An aspartate in a surface loop was the only acidic residue at this site on the target, a glucose-1-phosphate adenylyltransferase from Chloroflexota (the sequence may be just one domain of it). The rest of the site was made of loops and short strands with several exposed aliphatic side chains, and the binder was a nanobody of 112 residues. The structures and all effects on binding were computed, so they are presumably fair estimates, but none was measured.

Target sequence: MQLTNAADLLALNRHYLTTGGDTPQLAPRTVGQHTHLITPLRIEEGTTIGPGCVIGPRVYIERNCRIGADVLIKDAVILRDTVIEDGKQVVGEVVS

Starting nanobody: EVQLVESGGGLVQAGGSLRLSCVASGIIIRNRRMAWYRQPPGNERDWVATILGDVTVEADSVKGRFTVSRDNAKNTLYLQMNSLEPEDTATYYCWDRKEDIWGQGTLVTVSS

The predicted pose of the binder on its target:
Amino acid sequence: MQLTNAADLLALNRHYLTTGGDTPQLAPRTVGQHTHLITPLRIEEGTTIGPGCVIGPRVYIERNCRIGADVLIKDAVILRDTVIEDGKQVVGEVVS
Amino acid sequence: EVQLVESGGGLVQAGGSLRLSCVASGIIIRNRRMAWYRQPPGNERDWVATILGDVTVEADSVKGRFTVSRDNAKNTLYLQMNSLEPEDTATYYCWDRKEDIWGQGTLVTVSS
Repeated sequence: MQLTNAADLLALNRHYLTTGGDTPQLAPRTVGQHTHLITPLRIEEGTTIGPGCVIGPRVYIERNCRIGADVLIKDAVILRDTVIEDGKQVVGEVVS
Repeated sequence: EVQLVESGGGLVQAGGSLRLSCVASGIIIRNRRMAWYRQPPGNERDWVATILGDVTVEADSVKGRFTVSRDNAKNTLYLQMNSLEPEDTATYYCWDRKEDIWGQGTLVTVSS
């Protein structure tokens, strides 16, 4: 189980991304070809992102995640050390 | 043979609207990952919007102004473009991820 509940984490994420300044922090280790990043968005260090992804808006990806190819992530929090398999769609969720 | 054919481009004044169509043949577009791209004169092709299933995502530069949708019965992908700006001038292309194919493009010119 993630921290307290998914709804609380999603609300905190939206608040953090919208009030933490206009400069998104994008520190992924790699980003594959044809991947599109849409603000507001935060991606922490150590995370790898495959080709052909669409990520954002309102997405927070914690450190050391592995995002596969052709992944769509929107309105979501991806907790540290998470693997998202190729072709997955993550919308409105907290994933661990 | 898989083909994508775009239409609906033309000349429009700033602030105006256009609706682009992309008719697909040789594939059924239902639930497929498809996208719109655009290539401004003298520049590289830029991503505009993606649809996958019922989920859509638009680039920051067009968010709030452009909407991607599809009509499965007509096997057609749409791009509704509102509040057009001169910077939106480009040839617009429809793209299918699975077949990795592009249409021929349709030119949109936005005058100030």

Residues are numbered sequentially along each chain, not by an antibody scheme. In the starting model, the nanobody's CDR3 reached the aspartate, Asp70, and CDR1 met the target's backbone at Gly52. CDR2 lay across the target's Ile38, Val54, Leu72, Lys74 and Val91. The framework also took part: Trp47 rested against the target's His36, Ile38 and Val54, while Asp60 and Lys63 hydrogen-bonded to its Thr39. Each round made one substitution in the baseline, the best design up to that point.

The first round made R33P in CDR1, where the arginine had hydrogen-bonded to the backbone of the target's Gly52. The variant came out behind in the prediction. It could not be placed on the target with confidence, so there were no new contacts to read. Proline has no hydrogen-bond donor and restricts the backbone, and either property may have mattered.

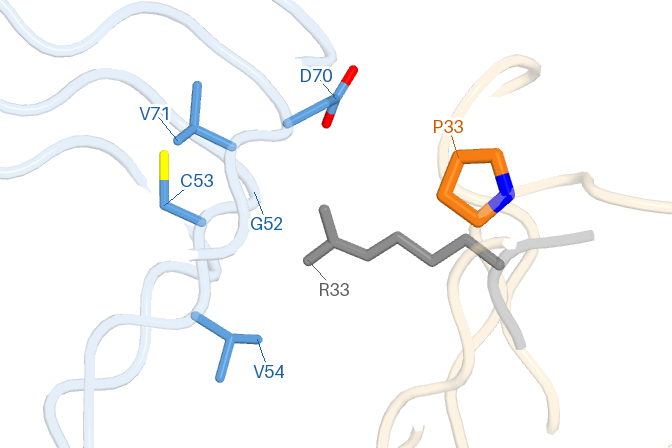
R33P near the target's Gly52, Val54 and Asp70, with the old side chain in gray, the new one in orange and target residues in blue. Dashes in these pictures mark polar contacts in a single prediction; the description keeps to bonds found in a majority of the models.

R33F exchanged the same arginine, and its bond to the target's Gly52, for an aromatic ring. This was a poorer predicted binder than the starting design. Again the position of the nanobody was uncertain. Phenylalanine offers bulk but no side-chain donor, and its ring apparently did not make up for what the arginine had supplied.

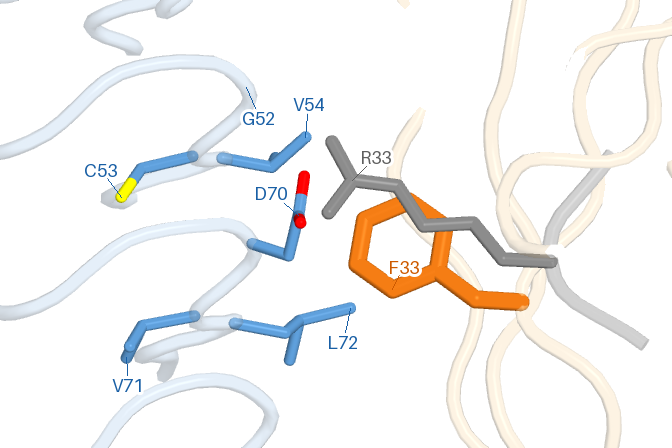
R33F beside the target's Gly52, Val54, Asp70 and Leu72.

With R33A, the side chain that had reached the target's Gly52 was cut back to a methyl group. The design was inferior by the score, and no reliable binding arrangement emerged. Since alanine is unlikely to clash with anything, the result suggested that the arginine had been contributing something of its own.

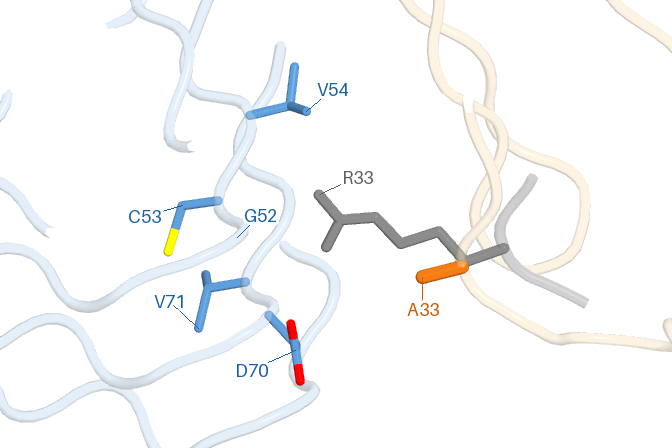
R33A with the target's Gly52, Val54 and Asp70.

In CDR2, L52I replaced a leucine that had leaned against the target's Leu72. The modelled interface was essentially unchanged, and the starting design remained the baseline. Isoleucine touched Leu72 and also the target's Gln89. The two isomers have the same size and similar hydrophobicity, and moving the branch point seemed to matter little here.

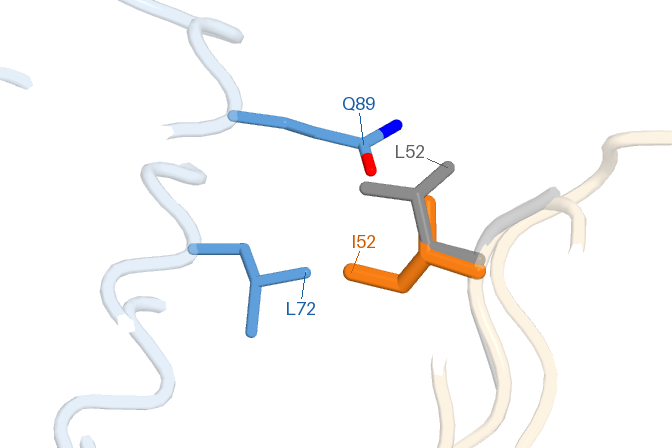
L52I next to the target's Leu72 and Gln89.

R97K altered the CDR3 arginine that had lain against the target's Asp70 and formed a salt bridge with it. The modelled interaction got stronger, and Lys97 entered the baseline. Lysine kept the salt bridge, though not the close packing. Its compact ammonium group may have suited the space by the carboxylate better than the broad guanidinium did, but the contacts alone did not explain the gain.

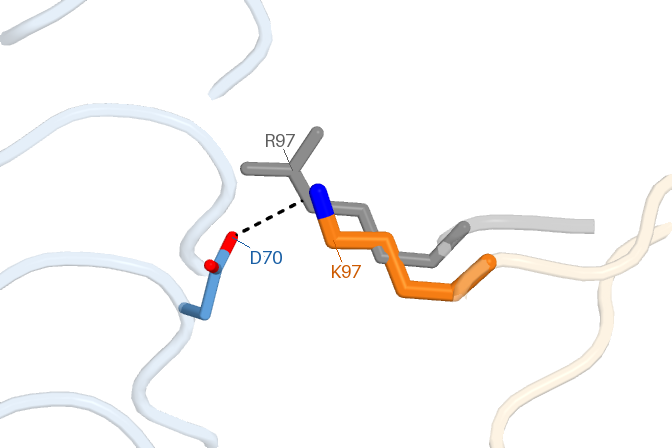
R97K and the target's Asp70.

The next round tried T56Q in CDR2, where the threonine had hydrogen-bonded to the target's Lys74 through its backbone. The prediction came out level with the baseline, and threonine was retained. Glutamine made the same bond, as might be expected of a contact that does not use the side chain.

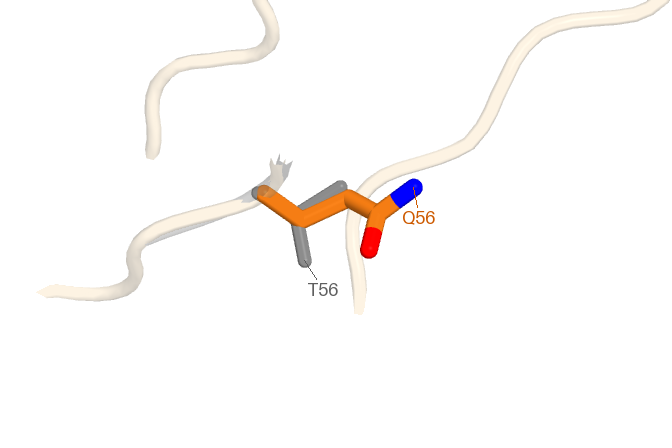
T56Q, with no target residue close enough to be drawn.

L52A shortened the CDR2 leucine, which in the current baseline touched the target's Leu72 and Gln89. The modelled interface improved, and the substitution was carried forward. Alanine only grazed those two residues, but elsewhere the nanobody's Lys97 now lay closely against the target's Asp70. The leucine's contacts were apparently dispensable, and removing them may have let the nanobody settle a little differently.

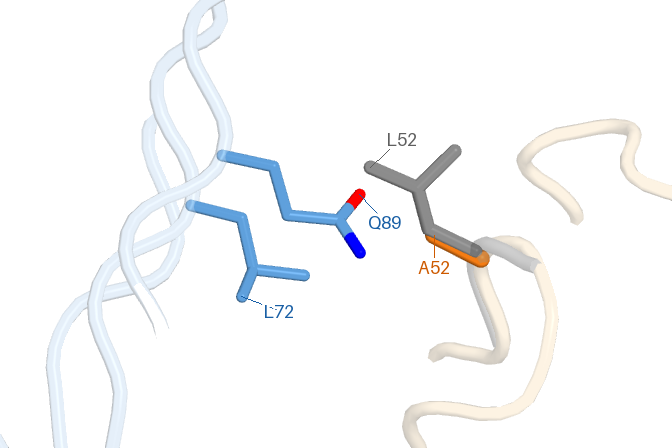
L52A facing the target's Leu72 and Gln89.

T56Y put a large aromatic residue in place of the threonine whose backbone bonded to the target's Lys74. The modelled interaction got weaker, so the baseline stood. The backbone bond survived, but the neighbouring Val55 of the nanobody lost a contact with the target's Leu72. The ring found no partner of its own and may have nudged CDR2 out of position.

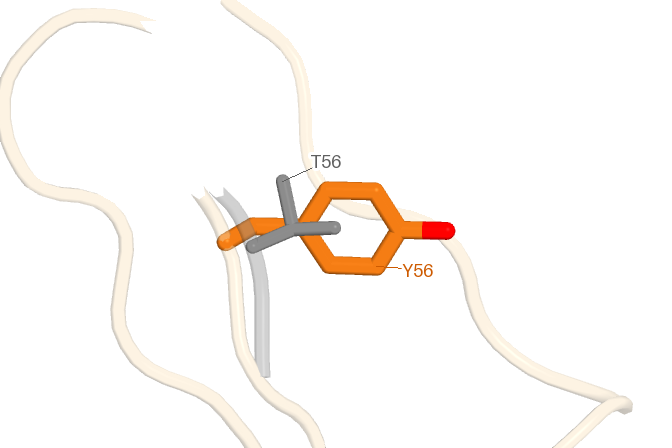
T56Y, with no target residue near enough to appear.

R33K swapped one basic residue for another at the CDR1 position that bonded to the target's Gly52. This variant fell far behind in the prediction and was dropped. Lysine still made the bond, yet the nanobody's Asp60 lost its packing against the target's Ile38, and Lys97 lost its packing against Asp70. A positive charge and a donor were thus not sufficient. The flat, broad end of arginine may have helped seat the nanobody in a way that lysine could not.

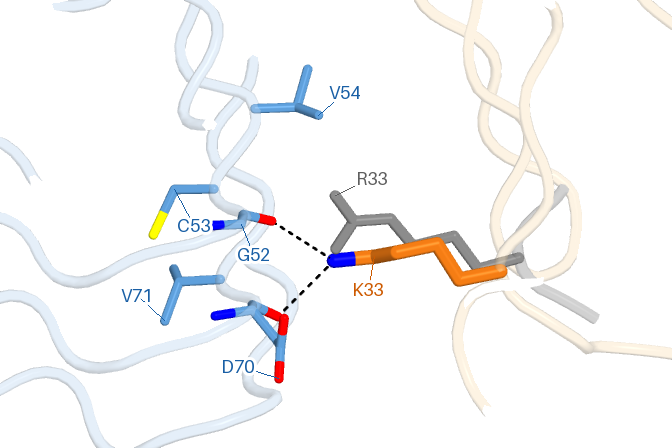
R33K near the target's Gly52, Val54 and Asp70.

R33W replaced the arginine and its bond to the target's Gly52 with an indole. The result was a better predicted binder, and it became the baseline. Tryptophan spread over the target's Val54, Asp70, Val71 and Leu72, while the nanobody's Lys97 picked up a hydrogen bond to the Gly52 backbone. Tryptophan and arginine both have a long reach and a planar group bearing an NH, which may be why they suited this spot. Phenylalanine, smaller and without an NH, had not sufficed, although it was tried in an earlier background.

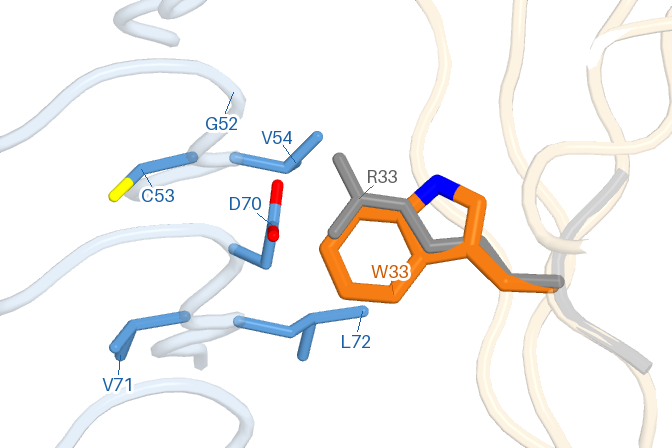
R33W with the target's Gly52, Val54, Asp70, Val71 and Leu72.

K97Q removed the charge from the CDR3 residue that now bonded to the target's Gly52, lay against Asp70 and formed the salt bridge. The modelled interface deteriorated sharply, and lysine stayed. Glutamine made only a glancing contact with Asp70. Being shorter and neutral, it probably lacked both the reach and the electrostatic attraction needed to hold this end of the site.

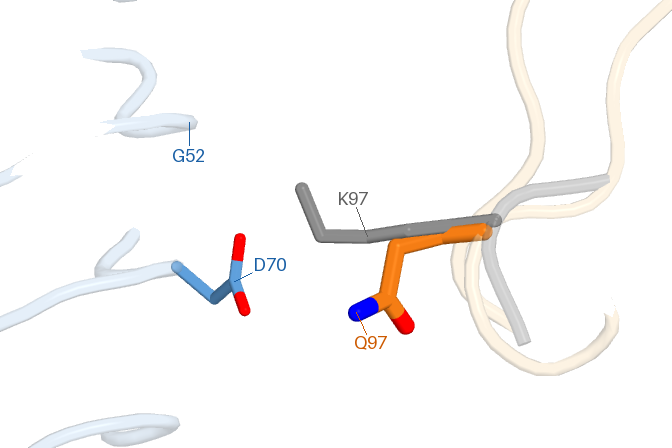
K97Q beside the target's Gly52 and Asp70.

T50M lengthened a CDR2 residue that had rested on the target's Val54. By the score it was about equal to the baseline, and it was not kept. Methionine touched both Val54 and Leu72. However, the nanobody's Tyr37 lost a hydrogen bond to the target's His36, and Asp60 lost its packing against Ile38. The gain in one place may have been offset by these losses.

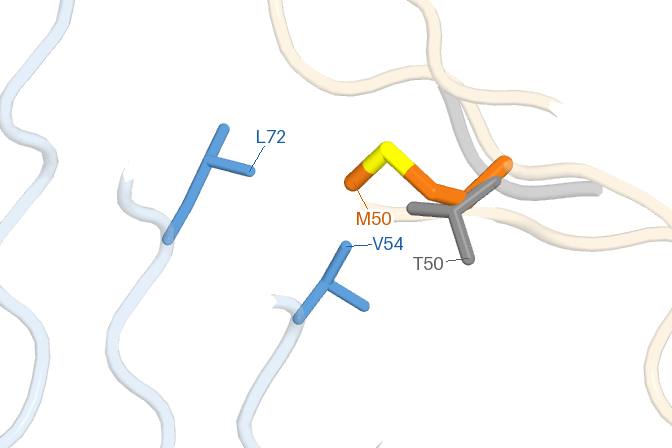
T50M with the target's Val54 and Leu72.

W33L substituted an aliphatic side chain for the indole covering the target's Val54, Asp70, Val71 and Leu72. It was a far poorer predicted binder, and tryptophan was retained. The model no longer gave a trustworthy placement for the nanobody. Together with the phenylalanine result, this suggested that hydrophobicity alone was not what position 33 needed.

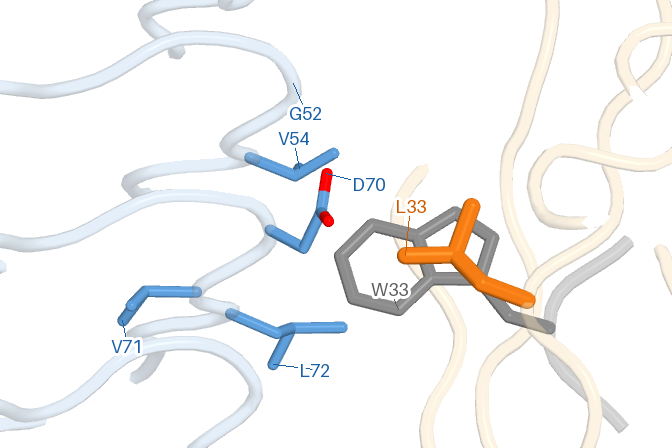
W33L near the target's Gly52, Val54, Asp70, Val71 and Leu72.

A52Y enlarged the CDR2 alanine that had just brushed the target's Leu72 and Gln89. The modelled interaction held steady, leaving alanine in the baseline. Tyrosine lay against Leu72 and hydrogen-bonded to the backbone of the target's Gly87, and its own backbone bonded to Gln89. The nanobody's Val55 also gained a contact with Gln89. These additions brought no net benefit, perhaps because exposed hydrogen bonds largely replace bonds to water. The tie also indicated that small size could not fully explain alanine's earlier advantage over leucine.

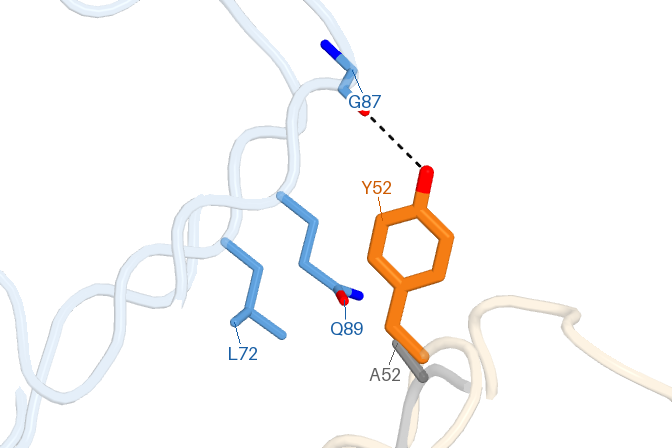
A52Y next to the target's Leu72, Gly87 and Gln89.

V57Y changed the CDR2 valine that had sat on the target's Ile38 and Val54. This design came out ahead in the prediction and became the baseline. Tyrosine kept both contacts, extended to the target's Leu72 and Lys74, and hydrogen-bonded to Gln89. Meanwhile, the nanobody's Trp33 lost contact with Val54 and Val71, and Tyr37 lost its bond to His36. The likely advantage was a ring broad enough to cover the hydrophobic patch, with a hydroxyl that met a polar partner at its edge.

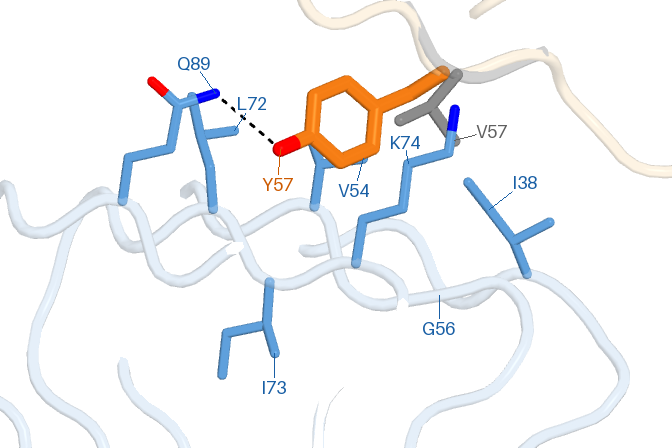
V57Y among the target's Ile38, Val54, Leu72, Lys74 and Gln89.

T56D placed a negative charge on the CDR2 residue whose backbone bonded to the target's Lys74. The modelled interface neither improved nor deteriorated appreciably, and threonine stayed. Aspartate preserved the backbone bond but formed no salt bridge with the lysine. As with glutamine, the side chain seemed to play little part in the contact.

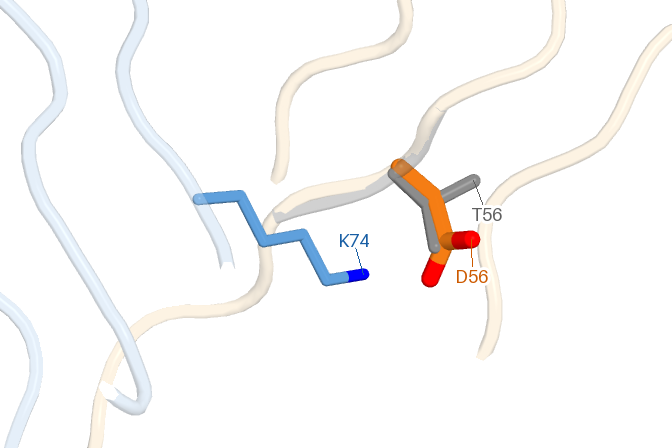
T56D and the target's Lys74.

K97R restored the original arginine in place of the lysine that lay against the target's Asp70 and paired with its charge. The variant was far inferior by the score, so lysine was kept. Arginine made both contacts with Asp70, and the only visible loss was the packing of the nanobody's Asp60 against the target's Thr39. That hardly accounted for so large a drop. Still, lysine had now been preferred in two backgrounds, which suggested that shape mattered here as well as charge.

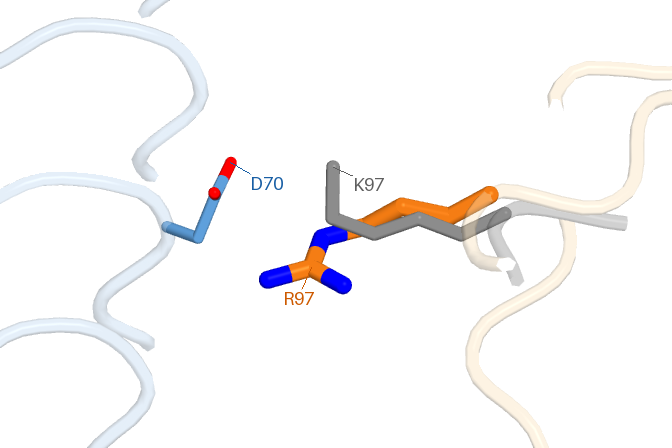
K97R beside the target's Asp70.

The best design overall carried R33W, L52A, V57Y and R97K. It was a far better predicted binder than the starting nanobody, and its interface was modelled with confidence.

Final nanobody: EVQLVESGGGLVQAGGSLRLSCVASGIIIRNRWMAWYRQPPGNERDWVATIAGDVTYEADSVKGRFTVSRDNAKNTLYLQMNSLEPEDTATYYCWDKKEDIWGQGTLVTVSS

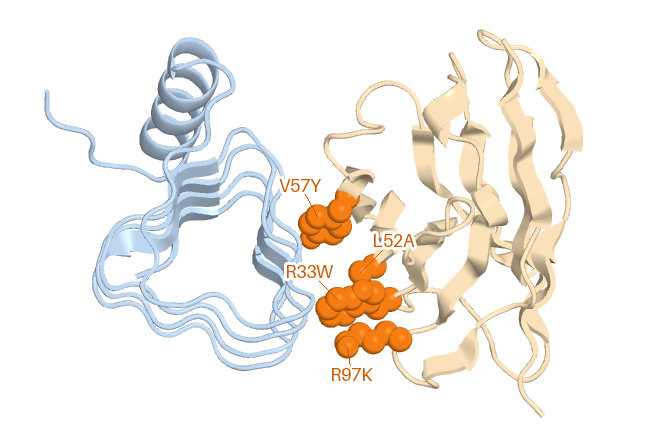
The whole final complex, with the target in pale blue, the nanobody in pale orange and the side chains that differ from the start as orange spheres.

Taken together, the predictions favored a binder that paired with the target's Asp70 and covered the hydrophobic surface of Ile38, Val54 and Leu72. That meant lysine at the nanobody's position 97, tryptophan at 33 against Asp70 and Leu72, and tyrosine at 57 spanning the patch and bonding to Gln89. The nanobody's Trp47 on the same patch, Val55 on the target's Val91, and Asp60 and Lys63 on its Thr39 completed the interface, although these were never varied.

Elsewhere the predictions were more permissive. Position 52 did equally well with alanine or tyrosine, position 50 with threonine or methionine, and position 56, which bonded through its backbone, with any of three small or medium polar residues. They argued against tyrosine at 56, against glutamine or arginine at 97, and against proline, alanine, leucine, phenylalanine or lysine at 33. At positions 33 and 97 in particular, they favored a specific side-chain shape, and a replacement that merely matched in charge or hydrophobicity was one to avoid.